# Antibody edits at a helix and strand surface of S-adenosylmethionine decarboxylase proenzyme

The binder covers neighbouring helices and an adjoining sheet edge on S-adenosylmethionine decarboxylase proenzyme from Chloroflexota, a surface that mixes aliphatic side chains with exposed charges. All structures and outcomes here are computed, so the effects are plausible predictions that no experiment has checked.

Target: MNQLEPLGILILKSLGTQILLDLENCNSDILDDIDLIKTILKEAASLSGATIIGETFHKFQPVGVTGVVSIAESHICIHTWPEYSYASVDIFSCGDDFNLETASQIIGERLESTDSFSRVIERGLRDGQSNEDSNK

Starting antibody Fv: VH: EVQLVESGGGLVQPGGSLRLSCAASGFPYPLGYAHWVRQAPGKGLEWVASISDVRLTTSYADSVKGRFTISADTSKNTAYLQMNSLRAEDTAVYYCARRVWIFREDGRITNLTYWGQGTLVTVSS VL: DIQMTQSPSSLSASVGDRVTITCRASQSIRRGLAWYQQKPGSAPSLLIYSASNLQSGVPSRFSGSRSGTDFTLTISSLQPEDFATYYCQQSFNIPRLTFGQGTKVEIK

This is the structural model for those sequences.
Amino acid sequence: MNQLEPLGILILKSLGTQILLDLENCNSDILDDIDLIKTILKEAASLSGATIIGETFHKFQPVGVTGVVSIAESHICIHTWPEYSYASVDIFSCGDDFNLETASQIIGERLESTDSFSRVIERGLRDGQSNEDSNK
Amino acid sequence: EVQLVESGGGLVQPGGSLRLSCAASGFPYPLGYAHWVRQAPGKGLEWVASISDVRLTTSYADSVKGRFTISADTSKNTAYLQMNSLRAEDTAVYYCARRVWIFREDGRITNLTYWGQGTLVTVSS
Amino acid sequence: DIQMTQSPSSLSASVGDRVTITCRASQSIRRGLAWYQQKPGSAPSLLIYSASNLQSGVPSRFSGSRSGTDFTLTISSLQPEDFATYYCQQSFNIPRLTFGQGTKVEIK
């Protein structure tokens, strides 16, 4: 029992989990292809157990794509810099149904990244038992 | 577990043809790049051909351009090498290699190359 | 595109010797280099990936390091089973896999 050893300390819970991907040495032609970027993000969402609700994508001049795929209570965002062979990807999920690891693997593979970094961030940390304790 | 199994090697006369296959299993989704690499007896490793999974873009070593064709059936996780107009210098063990992008939650992402055990192609009269 | 220059092409060594093999990339490949060991009649076996990461099951006497475009495989104390041919391979600039020429390590 967490309450037995440390007085009043609760295990923190998060409302959502976010993965931040810095994808280096990608294929610059793919990064500049808005239709391929749409397909890749939608594939990542679908194969990871998500239902797609909507999408918004824009092509920048002279190069680059930004986009969002909206998923039931989740999202995938991307920004590409073909001139640096780099993409920034954010994957956020509030539930257990969306496999963040699978989505990350698909995106990294399809962008042909060969040098990448990721961080996993818990969002909306709560005193996980405070509301439950007050209801007793 | 990941496995790559090559098949289709054998003895063939100069000018003949062979088709090599590389079946991948144990992967959770279709793989990225497929490669063929060969090693002639007593020689080093020589890259032969590659095919990407996104655009199906092919690349070939100069020594095989116009004679060899790489292809893939991504629904079966299988890559192929069609070898035509074979020459004695094409005699080698042919390895299949597949690149896999691996996400690791420790903040590193790794590209690993998996290898098959090879299939021998002998071009001799 | 990227060329990998591996040296030496061969060397003779005794059990217990420290062995060093080098590989130079013609341009930056960051940490996208692997080292393989190959024994006669067998496929290449992965030793080191991402320049310095030891593959599971590989003895700790093997190590890899990087300085810019120069990569080094070191065997700290050569064992009888280490007499083999070693290859470096870049995987940074795809689609092409590029290999060093190989280094044959022979018993003195």
């Amino acid at each position: 029992m967490n309450q037995l050893e440390p007085l009043g300390i609760l295990i923190l819970k998060s409302l959502g989990t976010q993965i931040l991907l810095d994808l280096e040495n990608c294929n610059s032609d793919i990064l500049d292809d808005i239709d391929l970027i749409k397909t890749i993000l939608k594939e990542a969402a679908s194969l990871s157990g998500a239902t797609i609700i909507g999408e918004t994508f824009h092509k920048f001049q002279p190069v680059g794509v930004t986009g969002v795929v909206s998923i039931a209570e989740s999202h995938i965002c991307i920004h590409t810099w073909p001139e640096y062979s780099y993409a920034s990807v954010d994957i956020f999920s509030c539930g257990d149904d969306f496999n963040l690891e699978t989505a990350s693997q698909i995106i990294g593979e399809r962008l042909e990244s060969t040098d990448s970094f990721s961080r996993v961030i818990e969002r909306g940390l709560r005193d996980g038992q405070s509301n439950e304790d007050s209801n007793k | 577990e990941v496995q790559l199994v090559e098949s289709g090697g054998g003895l063939v006369q100069p000018g003949g043809s062979l088709r090599l296959s590389c079946a991948a299993s144990g992967f959770p989704y279709p793989l990225g790049y497929a490669h063929w690499v060969r090693q002639a007896p007593g020689k080093g490793l020589e890259w032969v051909a590659s095919i990407s999974d996104v655009r199906l873009t092919t690349s070939y070593a100069d020594s095989v351009k116009g004679r060899f064709t790489i292809s893939a059936d991504t629904s079966k996780n299988t890559a192929y090498l069609q070898m035509n107009s074979l020459r004695a210098e094409d005699t080698a063990v042919y390895y299949c290699a597949r690149r896999v992008w691996i996400f690791r939650e420790d903040g590193r992402i790794t590209n690993l190359t998996y290898w098959g055990q090879g299939t021998l192609v002998t071009v001799s009269s | 595109d990227i060329q990998m220059t591996q040296s030496p092409s061969s060397l003779s060594a005794s059990v217990g010797d420290r062995v060093t093999i080098t590989c130079r990339a013609s341009q930056s490949i960051r940490r996208g280099l692997a080292w393989y060991q190959q024994k006669p009649g067998s496929a290449p076996s992965l030793l080191i990936y991402s320049a310095s990461n030891l593959q599971s099951g590989v003895p700790s006497r093997f190590s890899g390091s990087r300085s810019g475009t120069d990569f080094t495989l070191t065997i700290s104390s050569l064992q009888p089973e280490d007499f083999a041919t070693y290859y470096c391979q870049q995987s940074f600039n795809i689609p092409r896999l590029t290999f060093g020429q190989g280094t044959k390590v022979e018993i003195k």

Numbering is sequential along each chain. Binder residues are marked VH or VL, and unmarked residues belong to the target. Each step is built on and compared with the current lead, initially the starting Fv.

## 1. VH p.Val100Thr/p.Trp101Arg/p.Phe103Val and VL p.Ile94Phe

In CDR-H3, VH Val100 grazes Glu109, VH Trp101 lies between the Gln105 helix and Ser116, and VH Phe103 meets Ile19. VL Ile94 touches Glu112 and Thr114. The set is predicted to be strongly deleterious. No reliable pose emerges; losing the CDR-H3 aromatics is a possible cause, but no edit is isolated.

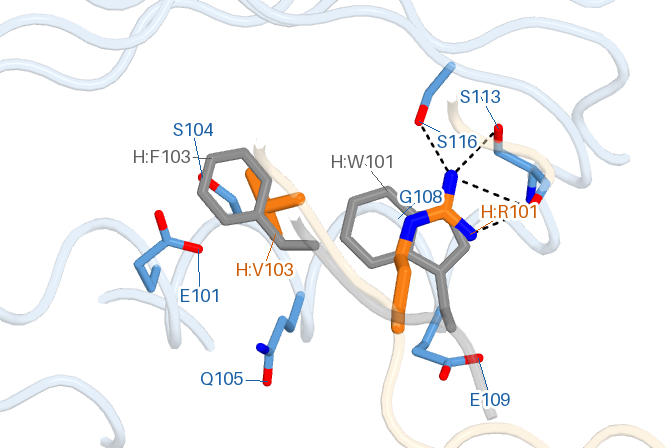
VH p.Trp101Arg/p.Phe103Val near Gln105, Glu109 and Ser116, with old side chains gray, new ones orange and target residues blue. Dashes in these pictures mark polar contacts in a single prediction; the text goes by what most predictions agree on, which may be fewer bonds.

## 2. VH p.Gly32Ser

VH Gly32 in CDR-H1 hydrogen-bonds to Glu109 through its backbone. Predicted affinity increases greatly, and the variant becomes the current lead. Serine keeps that bond and also touches and hydrogen-bonds to Arg110, while VH Pro30 reaches Leu47. The small hydroxyl probably helps seat the loop in this background.

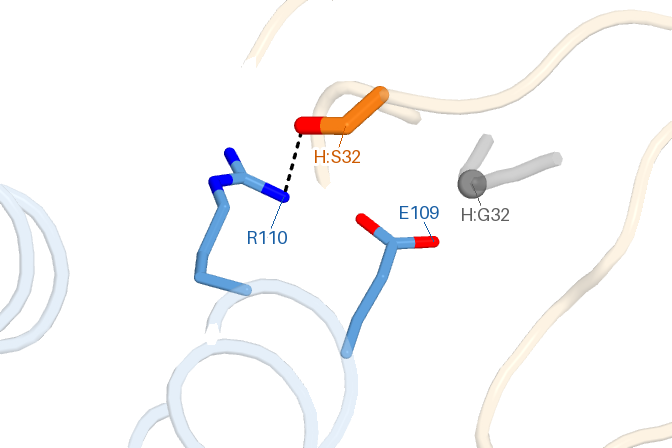
VH p.Gly32Ser beside Glu109 and Arg110.

## 3. VH p.Ser52Asn/p.Val54Phe/p.Glu105Arg/p.Asp106Glu

In CDR-H2, VH Ser52 skims Glu112 and VH Val54 rests against Arg110. In CDR-H3, VH Glu105 and VH Asp106 lack lasting contacts. The variant is predicted to bind more tightly, and all its edits are kept.

VH Asn52 hydrogen-bonds to Glu112, and VH Phe54 reaches Leu36 and Ile40. VH Arg105 forms a salt bridge with Glu101, while VH Glu106 bonds to the Val120 backbone. Fuller hydrophobic packing and better charge matching may both contribute.

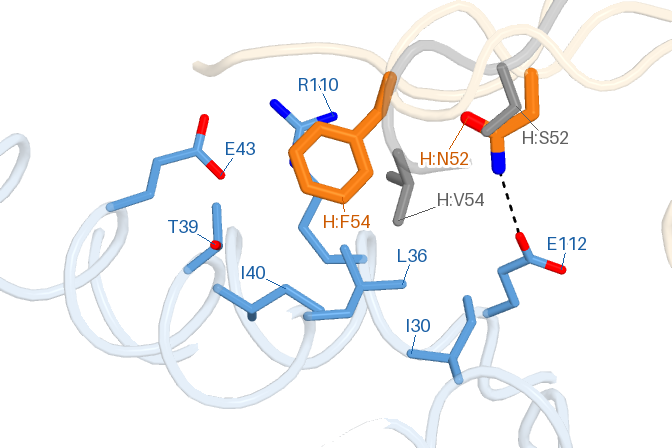
VH p.Ser52Asn/p.Val54Phe with Leu36, Ile40, Arg110 and Glu112.

## 4. VH p.Ile102Val

VH Ile102 in CDR-H3 only brushes Gln105. Shortening it is predicted to be neutral, so the current lead stands. Valine makes the same faint contact, suggesting that the extra methyl group matters little.

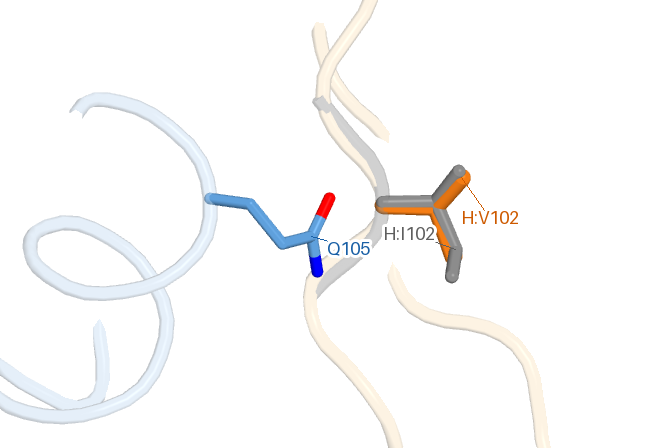
VH p.Ile102Val next to Gln105.

## 5. VH p.Tyr33Ala/p.Arg105Ser

VH Tyr33 in CDR-H1 hydrogen-bonds to Glu112, while VH Arg105 pairs with Glu101 and leans on Val120. The modelled interface deteriorates. Both replacements scarcely reach the target, probably being too short to engage those glutamates, although their effects cannot be separated.

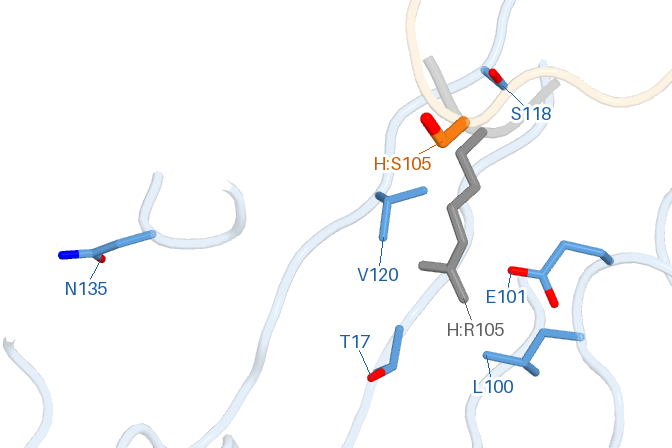
VH p.Arg105Ser with Glu101, Ser118 and Val120.

## 6. VH p.Ser32Gly/p.Tyr33Arg

VH Ser32 bonds to Glu109 and Arg110, and VH Tyr33 to Glu112. Together the edits are predicted to be beneficial, and both are carried forward. The restored glycine keeps little contact, but VH Arg33 forms a salt bridge with Glu112, and VH Tyr29 gains Glu43, Leu47 and Ile106. These gains plausibly outweigh what the serine supplied.

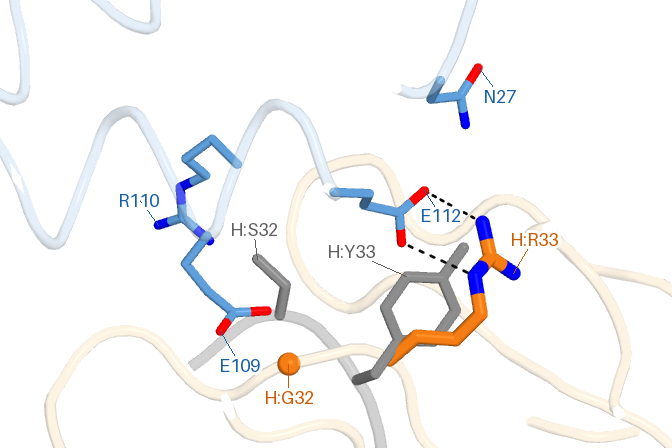
VH p.Ser32Gly/p.Tyr33Arg near Glu109, Arg110 and Glu112.

## 7. VH p.Arg33Lys/p.Asn52Ala/p.Trp101Ser/p.Phe103Leu

VH Arg33 and VH Asn52 share Glu112, VH Trp101 covers Gly108 and Ser116, and VH Phe103 contacts Ile19 and Leu21. Predicted affinity decreases sharply. The variant cannot be placed with confidence, perhaps because polar anchoring and aromatic bulk are reduced together.

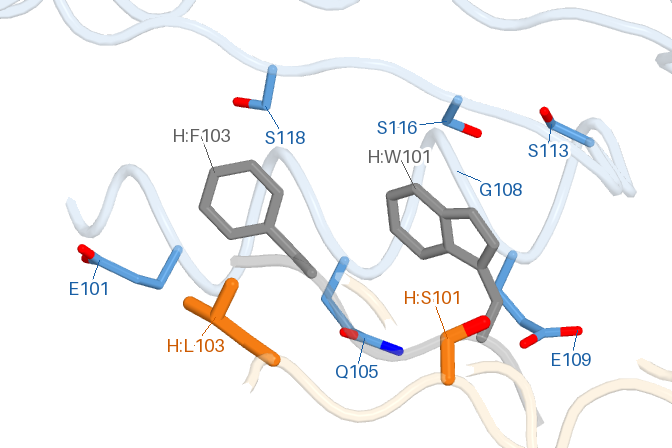
VH p.Trp101Ser/p.Phe103Leu laid onto the earlier design's pose, near Gln105, Gly108 and Ser116.

## 8. VH p.Tyr29Arg/p.Pro30Leu

In CDR-H1, VH Tyr29 hydrogen-bonds to Glu43 and Arg110 and lies against Leu47 and Ile106. VH Pro30 sits on the helix between Gln105 and Arg110. The pair is expected to hurt considerably. The arginine finds no stable partner, and the leucine retains only Ile106 and Arg110. A flexible charge may suit this partly hydrophobic patch poorly, and removing proline may loosen the loop.

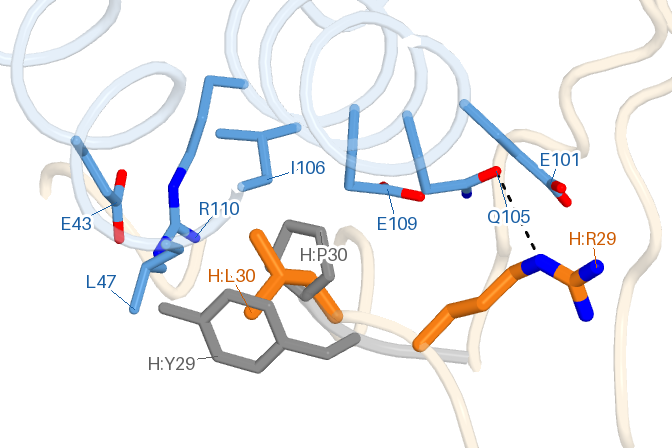
VH p.Tyr29Arg/p.Pro30Leu with Glu43, Leu47, Ile106 and Arg110.

## 9. VH p.Arg99Lys

VH Arg99 in CDR-H3 forms a salt bridge with Glu109 and bonds to the backbones of Gly108 and Ser113. The lysine variant is predicted to bind more weakly. It merely grazes Glu109 and Thr114, so charge alone appears insufficient without arginine's branched array of hydrogen-bond donors.

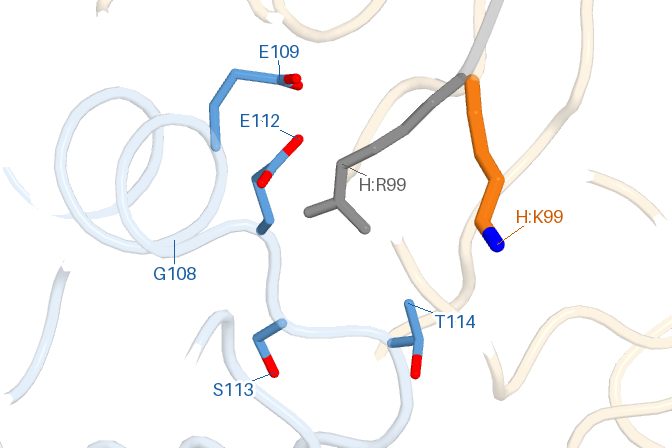
VH p.Arg99Lys near Gly108, Glu109 and Ser113.

## 10. VH p.Phe54Val

VH Phe54 nestles against Leu36, Thr39, Ile40 and Arg110. Reverting it is predicted to be deleterious. Valine picks up Ile30 but loses Thr39 and Ile40, suggesting that the larger ring fills this patch better and contributes to the gain in step 3.

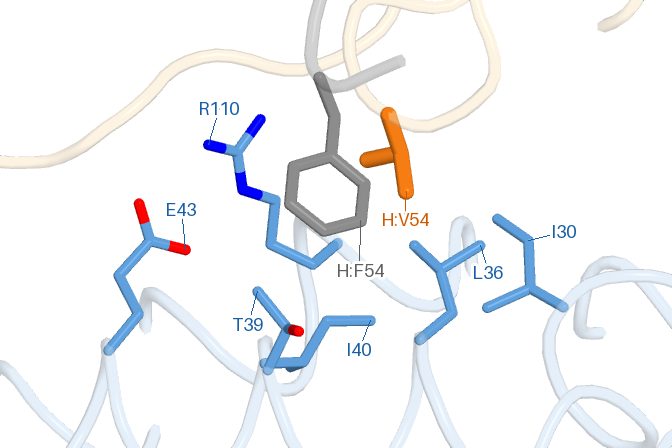
VH p.Phe54Val with Ile30, Leu36, Thr39 and Ile40.

## 11. VH p.Tyr29Phe

This edit removes the hydroxyl from VH Tyr29, which bonds to Glu43 and Arg110. Predicted affinity decreases. Phenylalanine lacks those bonds and also leaves Leu47 and Ile106 for Gln105, so the hydroxyl probably holds the ring in place.

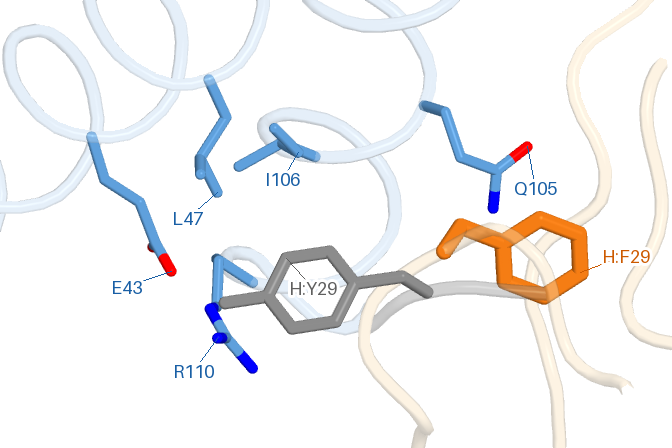
VH p.Tyr29Phe among Glu43, Leu47, Gln105 and Arg110.

## 12. VH p.Tyr29Ser/p.Trp101Thr/p.Asn111Tyr and VL p.Phe92Thr

VH Tyr29 links Glu43 and Arg110, VH Trp101 spans Gln105 and Ser116, VH Asn111 touches Thr114, and VL Phe92 meets Asn25. The modelled interface deteriorates markedly. VH Ser29 disengages, VH Thr101 loses Gly108 and Ser116, and VL Thr92 hardly reaches Asn25. VH Tyr111 spreads from Ser113 to Ser116, apparently without compensating for the lost rings.

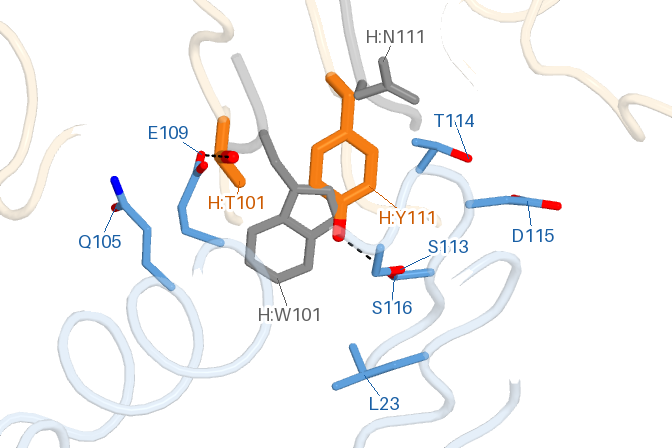
VH p.Trp101Thr/p.Asn111Tyr near Gln105, Glu109, Thr114 and Ser116.

## 13. VH p.Leu31Arg/p.Trp101Tyr/p.Arg108Asn/p.Ile109Thr

VH Leu31 skims Glu109 and Arg110, VH Arg108 pairs with Asp115, and VH Trp101 and VH Ile109 both engage Ser116. This combination is expected to hurt. VH Arg31 stays peripheral, VH Tyr101 preserves the tryptophan's contacts, and VH Thr109 adds bonds to Ser116. VH Asn108 loses the salt bridge, a possible cause that this step does not isolate.

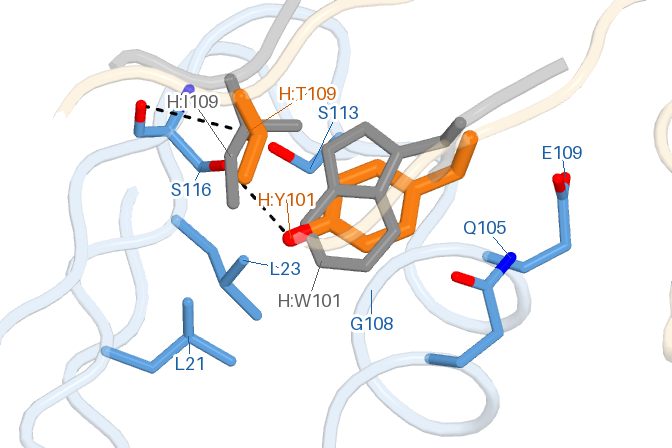
VH p.Trp101Tyr/p.Ile109Thr with Leu23, Gln105, Glu109 and Ser116.

## 14. VH p.Pro30Thr/p.Arg99Asn

VH Pro30 and VH Arg99 both contact the helix around Glu109. The variant is predicted to bind much more weakly. Threonine makes no persistent contact, asparagine only brushes Glu109, and VH Tyr29 loses its hydrogen bonds. Both loops seem to lose their purchase on the helix.

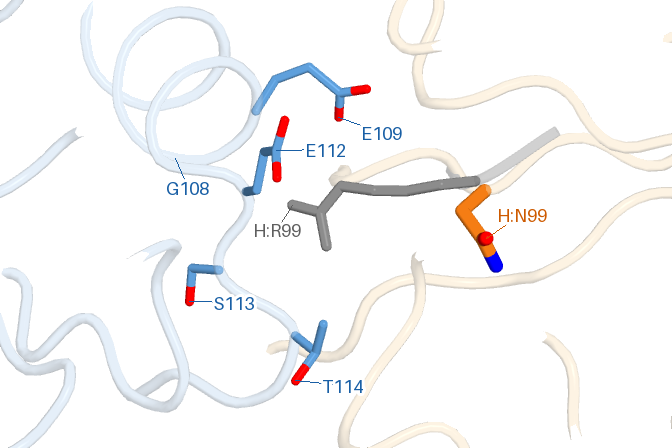
VH p.Arg99Asn beside Gly108, Glu109 and Ser113.

## 15. VH p.Arg105Thr

VH Arg105 pairs with Glu101, touches Val120 and bonds to Ser118 through its backbone. A large decrease in predicted affinity follows the edit. Threonine keeps the backbone bond and touches Glu101 but cannot form the salt bridge, and VH Tyr29 also loses contacts. The missing charge probably matters, although the contacts do not clearly explain why the cost exceeds that in step 5.

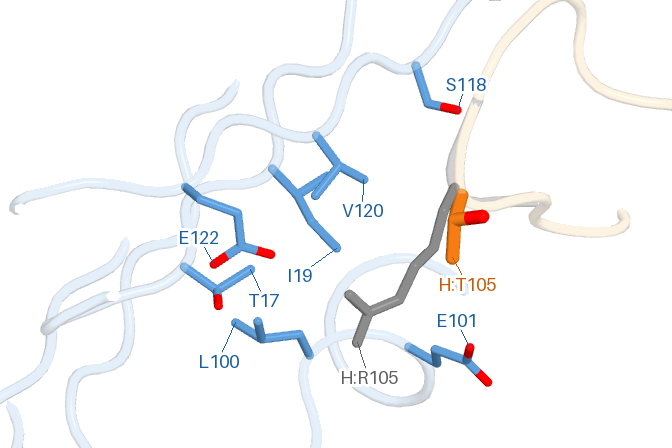
VH p.Arg105Thr near Glu101, Ser118 and Val120.

## What the target wants from a binder

The best design is the lead from step 6, predicted to bind far more tightly than the starting Fv. Its net edits are VH p.Tyr33Arg/p.Ser52Asn/p.Val54Phe/p.Glu105Arg/p.Asp106Glu.

Final Fv: VH: EVQLVESGGGLVQPGGSLRLSCAASGFPYPLGRAHWVRQAPGKGLEWVASINDFRLTTSYADSVKGRFTISADTSKNTAYLQMNSLRAEDTAVYYCARRVWIFRREGRITNLTYWGQGTLVTVSS VL: DIQMTQSPSSLSASVGDRVTITCRASQSIRRGLAWYQQKPGSAPSLLIYSASNLQSGVPSRFSGSRSGTDFTLTISSLQPEDFATYYCQQSFNIPRLTFGQGTKVEIK

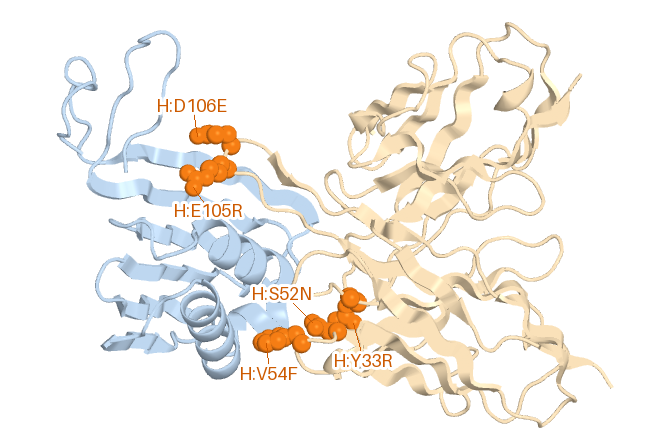
The final complex, with the target pale blue, the binder pale orange and side chains that differ from the start as orange spheres.

The predictions favor arginines facing the target's glutamates: VH Arg99 at Glu109, VH Arg105 at Glu101 and, on evidence from combined edits only, VH Arg33 alongside VH Asn52 at Glu112. On the helices, they favor a large hydrophobic ring at VH Phe54 and a hydroxyl-bearing ring at VH Tyr29. Less directly, they support keeping VH Pro30, VH Trp101 and VH Phe103, with CDR-H3 pairing its backbone along Ser116 and Ser118.

Peripheral VH Ile102 tolerates valine in the model. The predictions argue against shortening the arginines, removing several aromatics at once, or assuming that similar side chains are interchangeable where a guanidinium or hydroxyl group makes specific bonds.